The starting design was an 86-residue minibinder that laid a β-sheet across helices and loops of its target, maleate isomerase. All structures and binding outcomes described here were predicted, and none rested on a measurement.

Target sequence: MAEPEPDSDTDRNDRGDSGRRGRLGLIVPSSNATAEPEFRDYLPDSITVHGARMALESVTVDELDAMSDDAARAAELLGHADVDAVAYACTTGSLIHGPGFDAELEDRLERAAGVPAVATARSVVRALEALDAERIAVATPYTDELDEKEREFLDAAGFEVAALDGRGLAANAAIGELAPTDARDQVTDLIGSDIDDLDAVFVSCTNYRSLAAVEGLEADLGLPVVTSNGATLWDVCGAAGFEADGPGALFDRGRDR

Starting binder sequence: MNIENIELLNKFSLHDDGKKRVAYSFKHKKKKIVFFALAFEDEIEIKAVDNKTQEKKSMTLPFKESESDNIDLIKELLLKVAELFD

A model of the two together, with the target as the first chain:
């Protein structure tokens, strides 16, 4: 067995004290069955994921609005596990009250957990900015009502949404049954030859199993592809000081501002 | 400073420390700046984010909760926070 790392009187490098593994907290809607496995698939064994849930069965404005109280309690409980950072893994839940609420949500979760927190809608903004994206296409599984809220959020953040397609699903369980090939097909159909000069594609929703489609889509399109879980994973790893090794061009970029 | 450049996007109720308070979402029409505001009995907490740079700025300013429908007054206060980005 390799010898211990050298003495450091000030710095913590990797796993220098007692062999403690890195820990991420992940707050998910109760009906979400995608974010936890997608995080696990792209994290090294040295980092563990610890989930907490918020009640959500339908992806509707009313149910997303009701999740706020659950999120703070979830963050507090994750703090008991001494996690290094917390991710709120719900795209529409983090943007439902409009631009700026995503940042307030991060502040509230950080206070409750005692560690840095990221919220998916804000992670997506950071990811798209890290890619220097301005003109984007968006694929969602959502209904028109939520798609319009998402468009408004992205417009306010300074992105031009050149095209948006939603699958019209309200039941989160139905969204969770979509496969990576469904995400690939939706993006391919959306992008068609009529949309020029895109900087990136965003595939929305943390319950949409789209992360596994990213590398293939990027190869086919010649464009960066960001998913909700990819942006969230990238962002929370950066917040915790961990290296992220996910798919696509995003993970070649540093998170740092 | 021009309140015409500030657009209200949402006014909603938000639970804060066990109490329901009025909150707001605004955007700047010409910059990549978004705002969140939370009204207390005698003050308003305003947080702004520049989405291009990811910089955050905040101020807590005198404000009466009875003025929660005076959107133009709130926009004037937001401009003070927006000035912190320069």
């Amino acid at each position: 067995m390799a010898e211990p790392e050298p003495d450091s009187d000030t710095d913590r490098n990797d796993r220098g004290d007692s062999g403690r593994r890195g820990r991420l907290g992940l707050i998910v809607p109760s009906s979400n069955a995608t974010a936890e496995p997608e995080f696990r698939d792209y994290l090294p064994d040295s980092i563990t994921v610890h989930g907490a849930r918020m009640a959500l069965e339908s992806v509707t404005v009313d149910e997303l609005d009701a999740m706020s109280d659950d999120a703070a309690r979830a963050a507090e409980l994750l703090g008991h596990a001494d996690v290094d950072a917390v991710a709120y893994a719900c795209t529409t839940g983090s943007l439902i009250h409009g631009p700026g609420f995503d940042a307030e949500l991060e502040d509230r979760l950080e206070r409750a957990a005692g560690v840095p927190a990221v919220a998916t809608a804000r992670s997506v903004v950071r990811a798209l900015e890290a890619l220097d994206a301005e003109r984007i296409a968006v694929a969602t599984p959502y209904t028109d009502e939520l798609d319009e809220k998402e468009r408004e959020f992205l417009d306010a953040a300074g992105f031009e949404v050149a095209a948006l397609d939603g699958r019209g699903l309200a039941a989160n369980a139905a969204i969770g049954e979509l496969a990576p090939t469904d995400a690939r097909d939706q993006v391919t159909d959306l992008i068609g030859s009529d949309i020029d000069d895109l900087d990136a594609v965003f595939v929305s929703c943390t319950n949409y199993r789209s992360l596994a489609a990213v590398e293939g889509l990027e190869a086919d399109l010649g464009l960066p592809v960001v998913t909700s879980n990819g942006a969230t994973l990238w962002d929370v790893c950066g917040a915790a000081g961990f290296e992220a090794d996910g798919p696509g061009a995003l993970f070649d970029r540093g998170r740092d501002r | 400073m021009n309140i015409e450049n500030i657009e209200l996007l949402n006014k909603f109720s938000l639970h804060d420390d066990g109490k329901k308070r009025v909150a707001y979402s605004f955007k700047h029409k010409k910059k990549k700046i978004v705002f969140f505001a939370l009204a207390f009995e005698d003050e308003i907490e305003i947080k702004a984010v520049d989405n291009k740079t990811q910089e955050k700025k905040s101020m807590t300013l005198p404000f009466k909760e009875s003025e929660s429908d005076n959107i133009d007054l709130i926009k004037e206060l937001l401009l003070k926070v927006a000035e912190l980005f320069d």

At the centre, the binder's Leu9, Phe12, Leu14, Val34 and Phe36 covered the target's His97 to Phe101 segment, while binder Asn10 and Ser25 hydrogen-bonded to its backbone. Salt bridges surrounded this patch, joining binder Asp16 to target Arg108, binder Lys32 to target Glu129, binder Lys47 to target Glu104 and Asp107, and binder Lys56 to that same aspartate. Each candidate was made from the best design so far, called the template.

## Candidate 1

F12T, K32N, L38D and N51M together were predicted to destabilize the complex severely. No reliable binding arrangement emerged. The substitutions removed a ring resting on target His97, a charge paired with target Glu129 and an amide bonded to target Arg122, and any of these losses could have mattered.

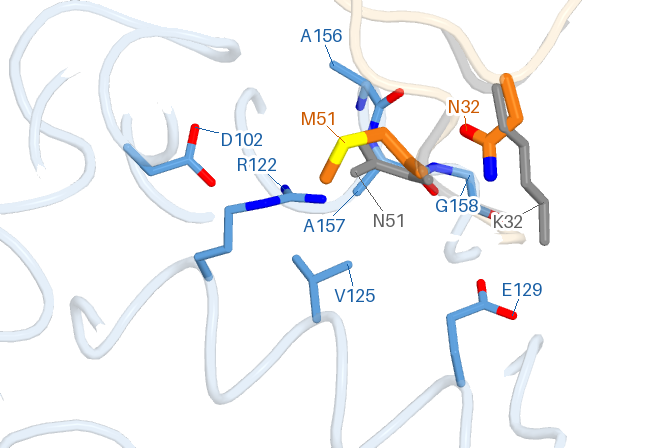
N51M and K32N overlaid on the template's pose near target Arg122, Val125 and Glu129, with old side chains gray, new ones orange and target residues blue. The close-ups each come from a single predicted structure, whose polar contacts are dashed; the text counts only contacts that most of the models share.

## Candidate 2

Combining K27L, N51W, K52Y and T53Y was expected to hurt binding greatly. The binder could no longer be placed with confidence. Three consecutive aromatic residues may have been too bulky for a polar loop that had bonded to the target's Arg122 and grazed its Glu129.

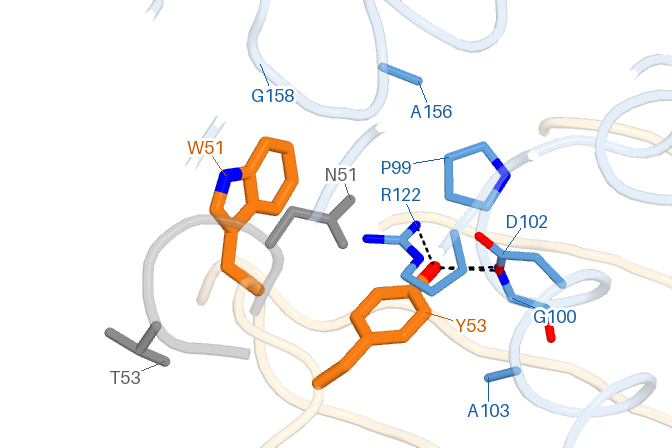
N51W and T53Y, shown with target Ala103, Arg122 and Ala156.

## Candidate 3

K27I alone was predicted to destabilize the complex. On the binder's second strand, lysine had rested against target Ala156, which isoleucine only brushed. A stiff, branched side chain may have fitted this spot poorly.

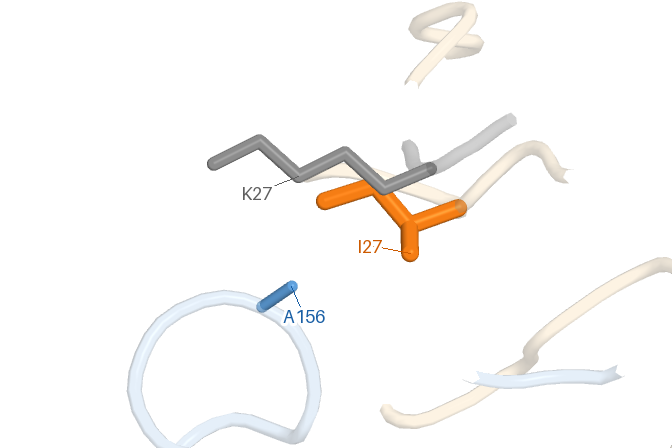
K27I beside target Ala156.

## Candidate 4

The set L14M, H15Y, N51E and K56M was expected to hurt considerably, and it gave no dependable model of the complex. K56M removed the charge that had paired with target Asp107, and N51E put an acid where a neutral amide had lain against target Val125 and Ala157. The individual effects could not be separated.

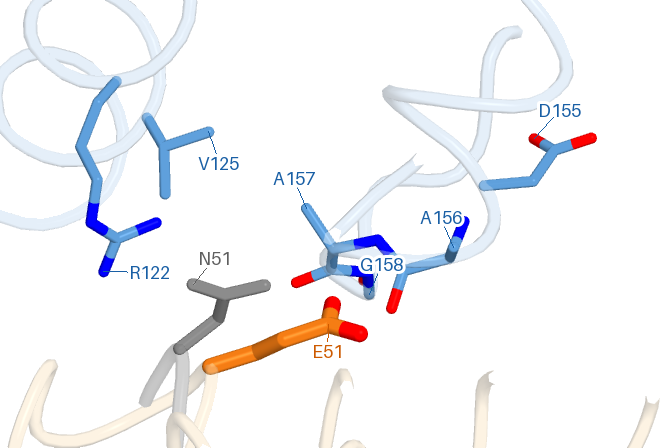
N51E overlaid on the template's pose near target Arg122, Val125 and Ala157.

## Candidate 5

A large destabilization was predicted for L14W. Leucine on the binder's first strand had fitted against the target's Phe101 and Arg108, whereas tryptophan left the docking uncertain. The indole was probably too large for that space.

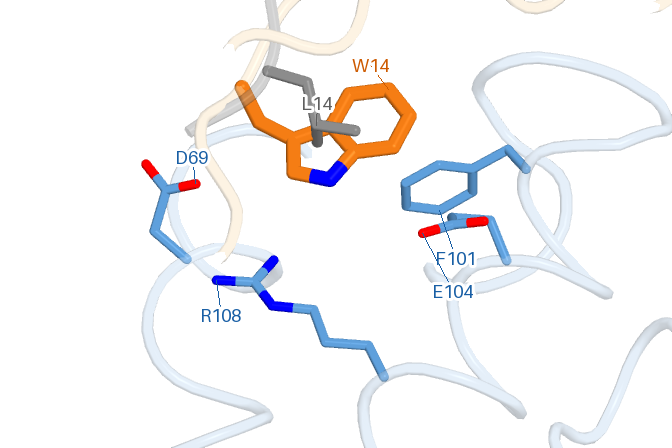
L14W with target Phe101, Glu104 and Arg108.

## Candidate 6

K20E was expected to help, and this candidate became the template. Neither lysine nor glutamate at this second-strand position made lasting contact with the target, so direct contacts did not explain the gain. In the new template's model, binder Lys27 also formed a salt bridge with target Asp155, and binder Leu14 leaned on target Phe101 alone.

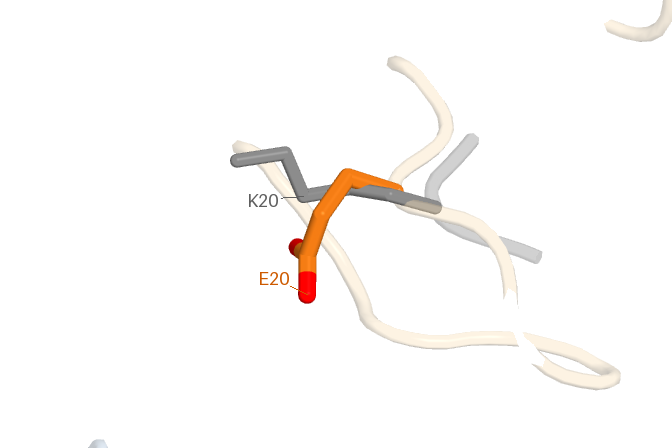
K20E, with no target residue near enough to be drawn.

## Candidate 7

I46V was predicted to leave stability essentially unchanged and was not kept. Neither side chain engaged the target steadily from the binder's fourth strand. Other contacts rearranged, with binder Val49 leaving target Arg122 and binder Lys47 meeting target Ala103, to no apparent net effect.

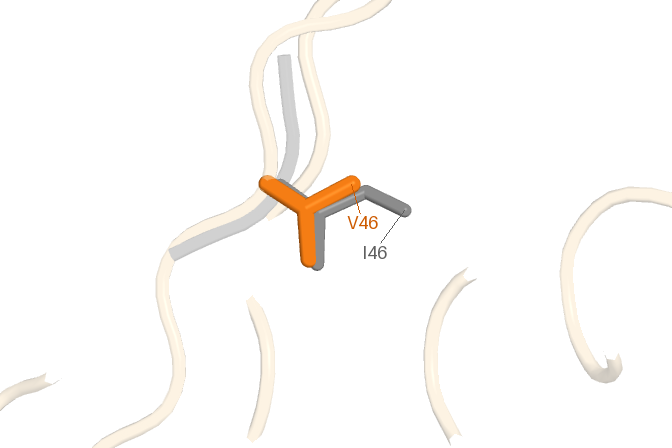
I46V, with no target residue within drawing range.

## Candidate 8

Together, L9Q, L14I, F36Y and Q54N were predicted to destabilize the complex strongly. Binder residue 9 moved from target Pro99 to Ala156, and binder residue 14 from target Phe101 to His97. The new Tyr36 stayed on the target's Gly100 and Phe101 but lost its Glu104, while the shorter Asn54 traded a hydrogen bond with target Arg122 for contact with target Arg126. Several modest misfits may have added up.

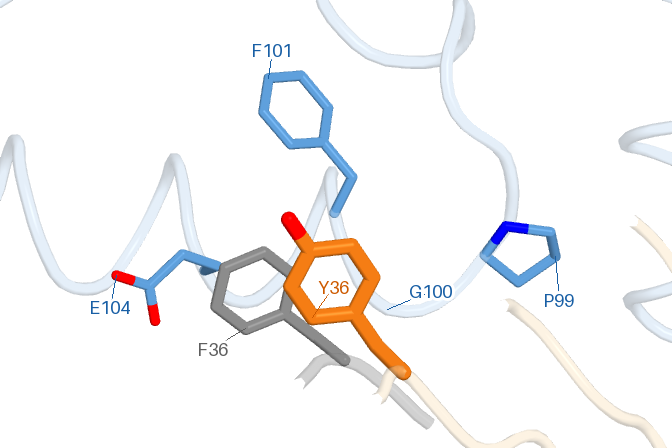
F36Y against target Gly100, Phe101 and Glu104.

## Candidate 9

L9Y, F12H, D16Q and F36E were expected to hurt badly, and no credible bound arrangement was found. Both of the binder's central phenylalanines became polar, and target Arg108 lost its acidic partner. A carboxylate would plausibly be costly to bury where a ring had covered target Gly100 and Phe101, next to the target's acidic Glu104.

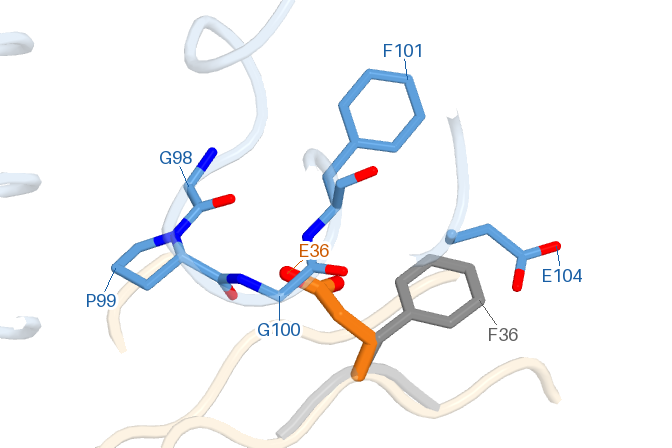
F36E overlaid on the template's pose near target Gly100, Phe101 and Glu104.

## Candidate 10

With L9E, K32Q, F35M and K47M, the predicted complex was greatly destabilized. Binder Gln32 and Met47 touched target Gly158 and Ala103, respectively, but the lysines' salt bridges to target Glu129, Glu104 and Asp107 were gone. Binder Glu9 also set a charge against the nonpolar target Pro99. Poorer charge matching was a likely cause.

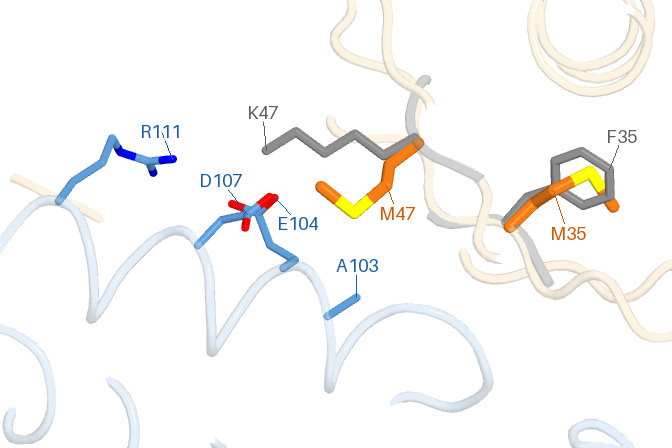
K47M and F35M, shown with target Ala103, Glu104 and Asp107.

## Candidate 11

The substitutions F12Y, D16E, S25A and F35H were expected to hurt substantially. The binder shifted on the target, and although its Tyr12 lay against target His97 and Phe101, its Glu16 did not keep the salt bridge to target Arg108. Binder Ala25 lacked the hydroxyl that had bonded to the backbone of target Pro99, and the binder's Lys27 and Lys32 lost their salt bridges too.

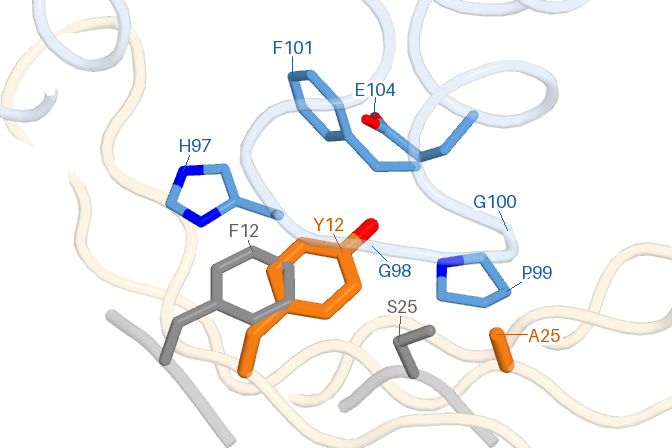
F12Y and S25A along the target's His97 to Phe101 segment.

## Candidate 12

On its own, K32Y was predicted to destabilize the complex sharply. Tyrosine in this binder loop preserved the contact with target Gly158 but could not form the salt bridge with target Glu129. Binder Leu14 also slipped off target Phe101. The result suggested that position 32 needed its positive charge.

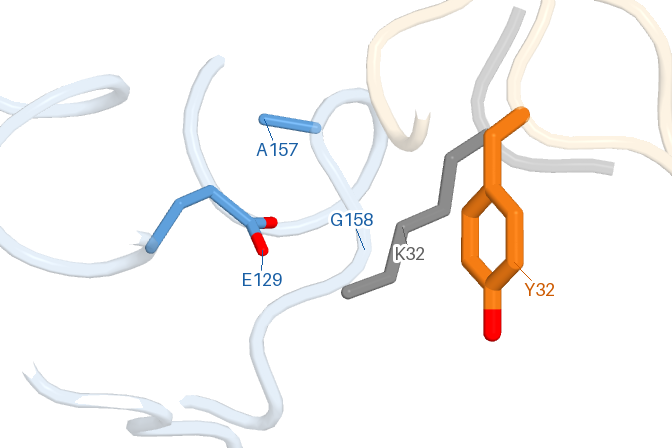
K32Y near target Glu129, Ala157 and Gly158.

## Candidate 13

L14M, H15E, N51I and K52R were expected to hurt a great deal. Binder Glu15 kept the backbone hydrogen bond to target Arg108 but brought a like charge near target Asp69. Binder Ile51 touched target Ala157 without bonding to target Arg122, and the bridge from binder Lys32 to target Glu129 disappeared. Repulsion and lost polar contacts may both have contributed.

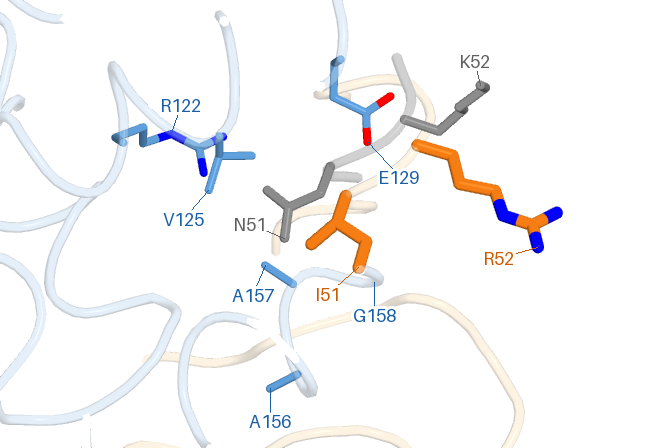
N51I and K52R near target Arg122, Glu129 and Ala157.

## Candidate 14

For N10G, K32Q, V49S and Q54A, the prediction was a major destabilization. Binder positions 10, 49 and 54 fell out of steady contact, giving up the target's His97 backbone and Arg122. Binder Gln32 had no bridge to target Glu129 and only skimmed target Gly158. The few contacts gained elsewhere apparently did not compensate.

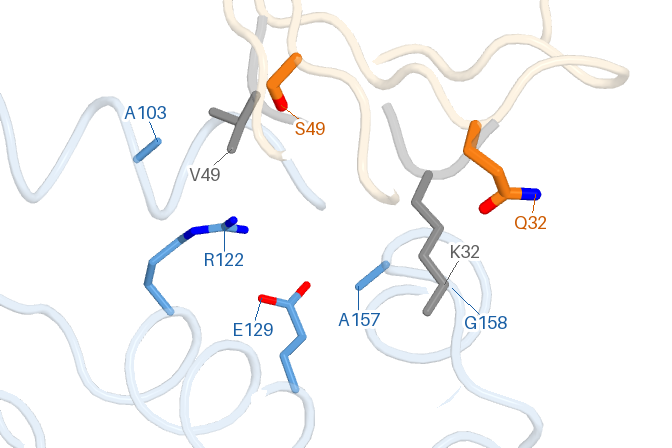
K32Q and V49S with target Arg122, Glu129 and Gly158.

## Candidate 15

L14M, H15M, S25T and K27A were predicted to stabilize the complex, and all four joined K20E in the template. Binder Thr25 bonded to the target backbone at His97, where serine had used Pro99, and also packed against target Phe101. Binder Met14 lay along target Arg108, to which Met15 kept its backbone hydrogen bond. Binder Ala27 gave up the bridge to target Asp155 and most contact with target Ala156. A better central fit may have outweighed those losses, but no single substitution could be credited.

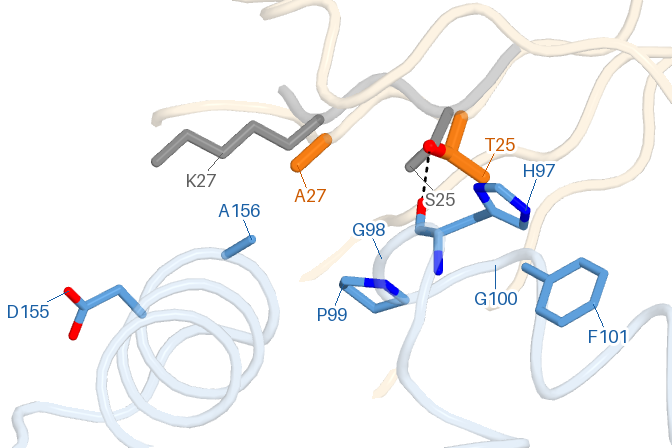
S25T and K27A with target His97, Phe101, Asp155 and Ala156.

## Candidate 16

F36R was expected to hurt severely. Arginine on the binder's third strand gained salt bridges to the target's Glu104 and Asp107 but abandoned its Gly100 and Phe101. The binder shifted, and its Leu9 lost target Pro99 and Ala156. New ion pairs seemed a poor exchange for the ring's packing.

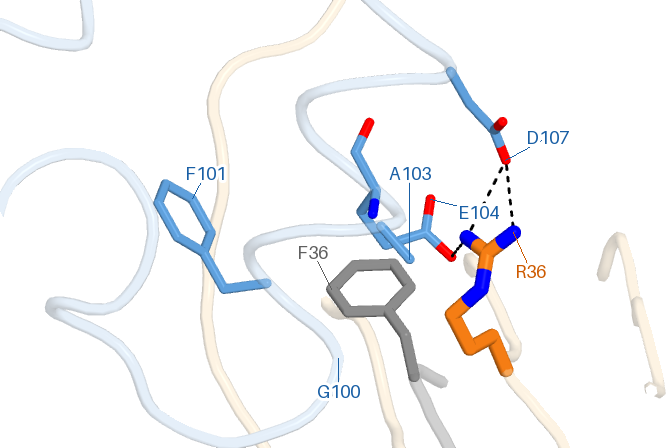
F36R among target Gly100, Phe101, Glu104 and Asp107.

## Candidate 17

F12L was predicted to be highly destabilizing. The binder's phenylalanine had spanned target His97 and Phe101, and with leucine no trustworthy placement remained. Hydrophobicity alone appeared insufficient, perhaps because those two rings called for a broad, flat partner.

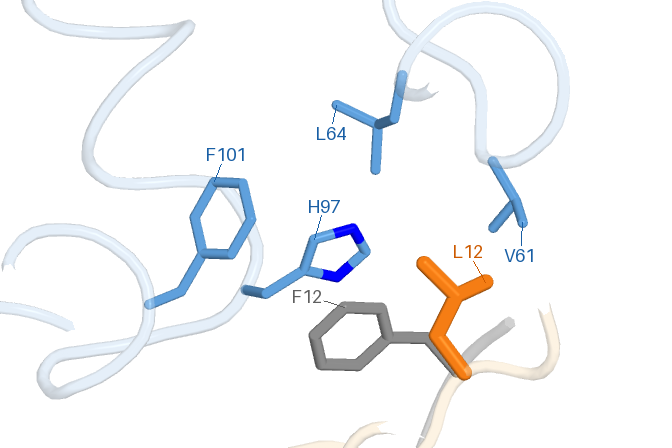
F12L overlaid on the template's pose near target Val61, Leu64, His97 and Phe101.

## The resulting design

The best design was candidate 15, carrying L14M, H15M, K20E, S25T and K27A. Its interface was modelled with confidence, and its complex was predicted to be far more stable than the starting one.

Final binder sequence: MNIENIELLNKFSMMDDGKERVAYTFAHKKKKIVFFALAFEDEIEIKAVDNKTQEKKSMTLPFKESESDNIDLIKELLLKVAELFD

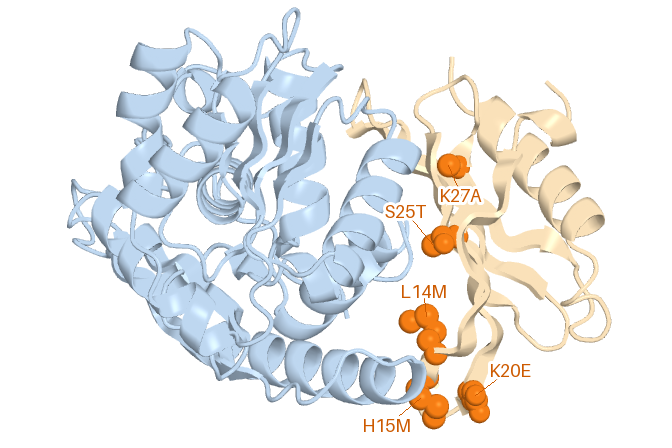
The final complex, with the target pale blue, the binder pale orange and side chains that differ from the start as orange spheres.

The predictions favored a closely fitted nonpolar centre over the target's His97 to Phe101 segment. Phenylalanine at binder positions 12 and 36 had the clearest support, with Leu9 and Val34 covering target Pro99 and Asn10 and Thr25 supplying hydrogen bonds to target His97. Beside target Arg108, the binder did best with a slender hydrophobic side chain at 14, a backbone hydrogen bond from 15 and aspartate at 16.

Around that centre, the predictions favored complementary polar groups, most clearly binder Lys32 opposite target Glu129. Binder Lys47 and Lys56 at the target's Glu104 and Asp107 patch, and binder Asn51 at target Arg122, also appeared worth keeping, although they were changed only in combination. The models disfavored replacing either central phenylalanine, even to gain salt bridges, as well as placing tryptophan at binder position 14 or isoleucine at 27, and neutralizing the lysines at 32, 47 and 56.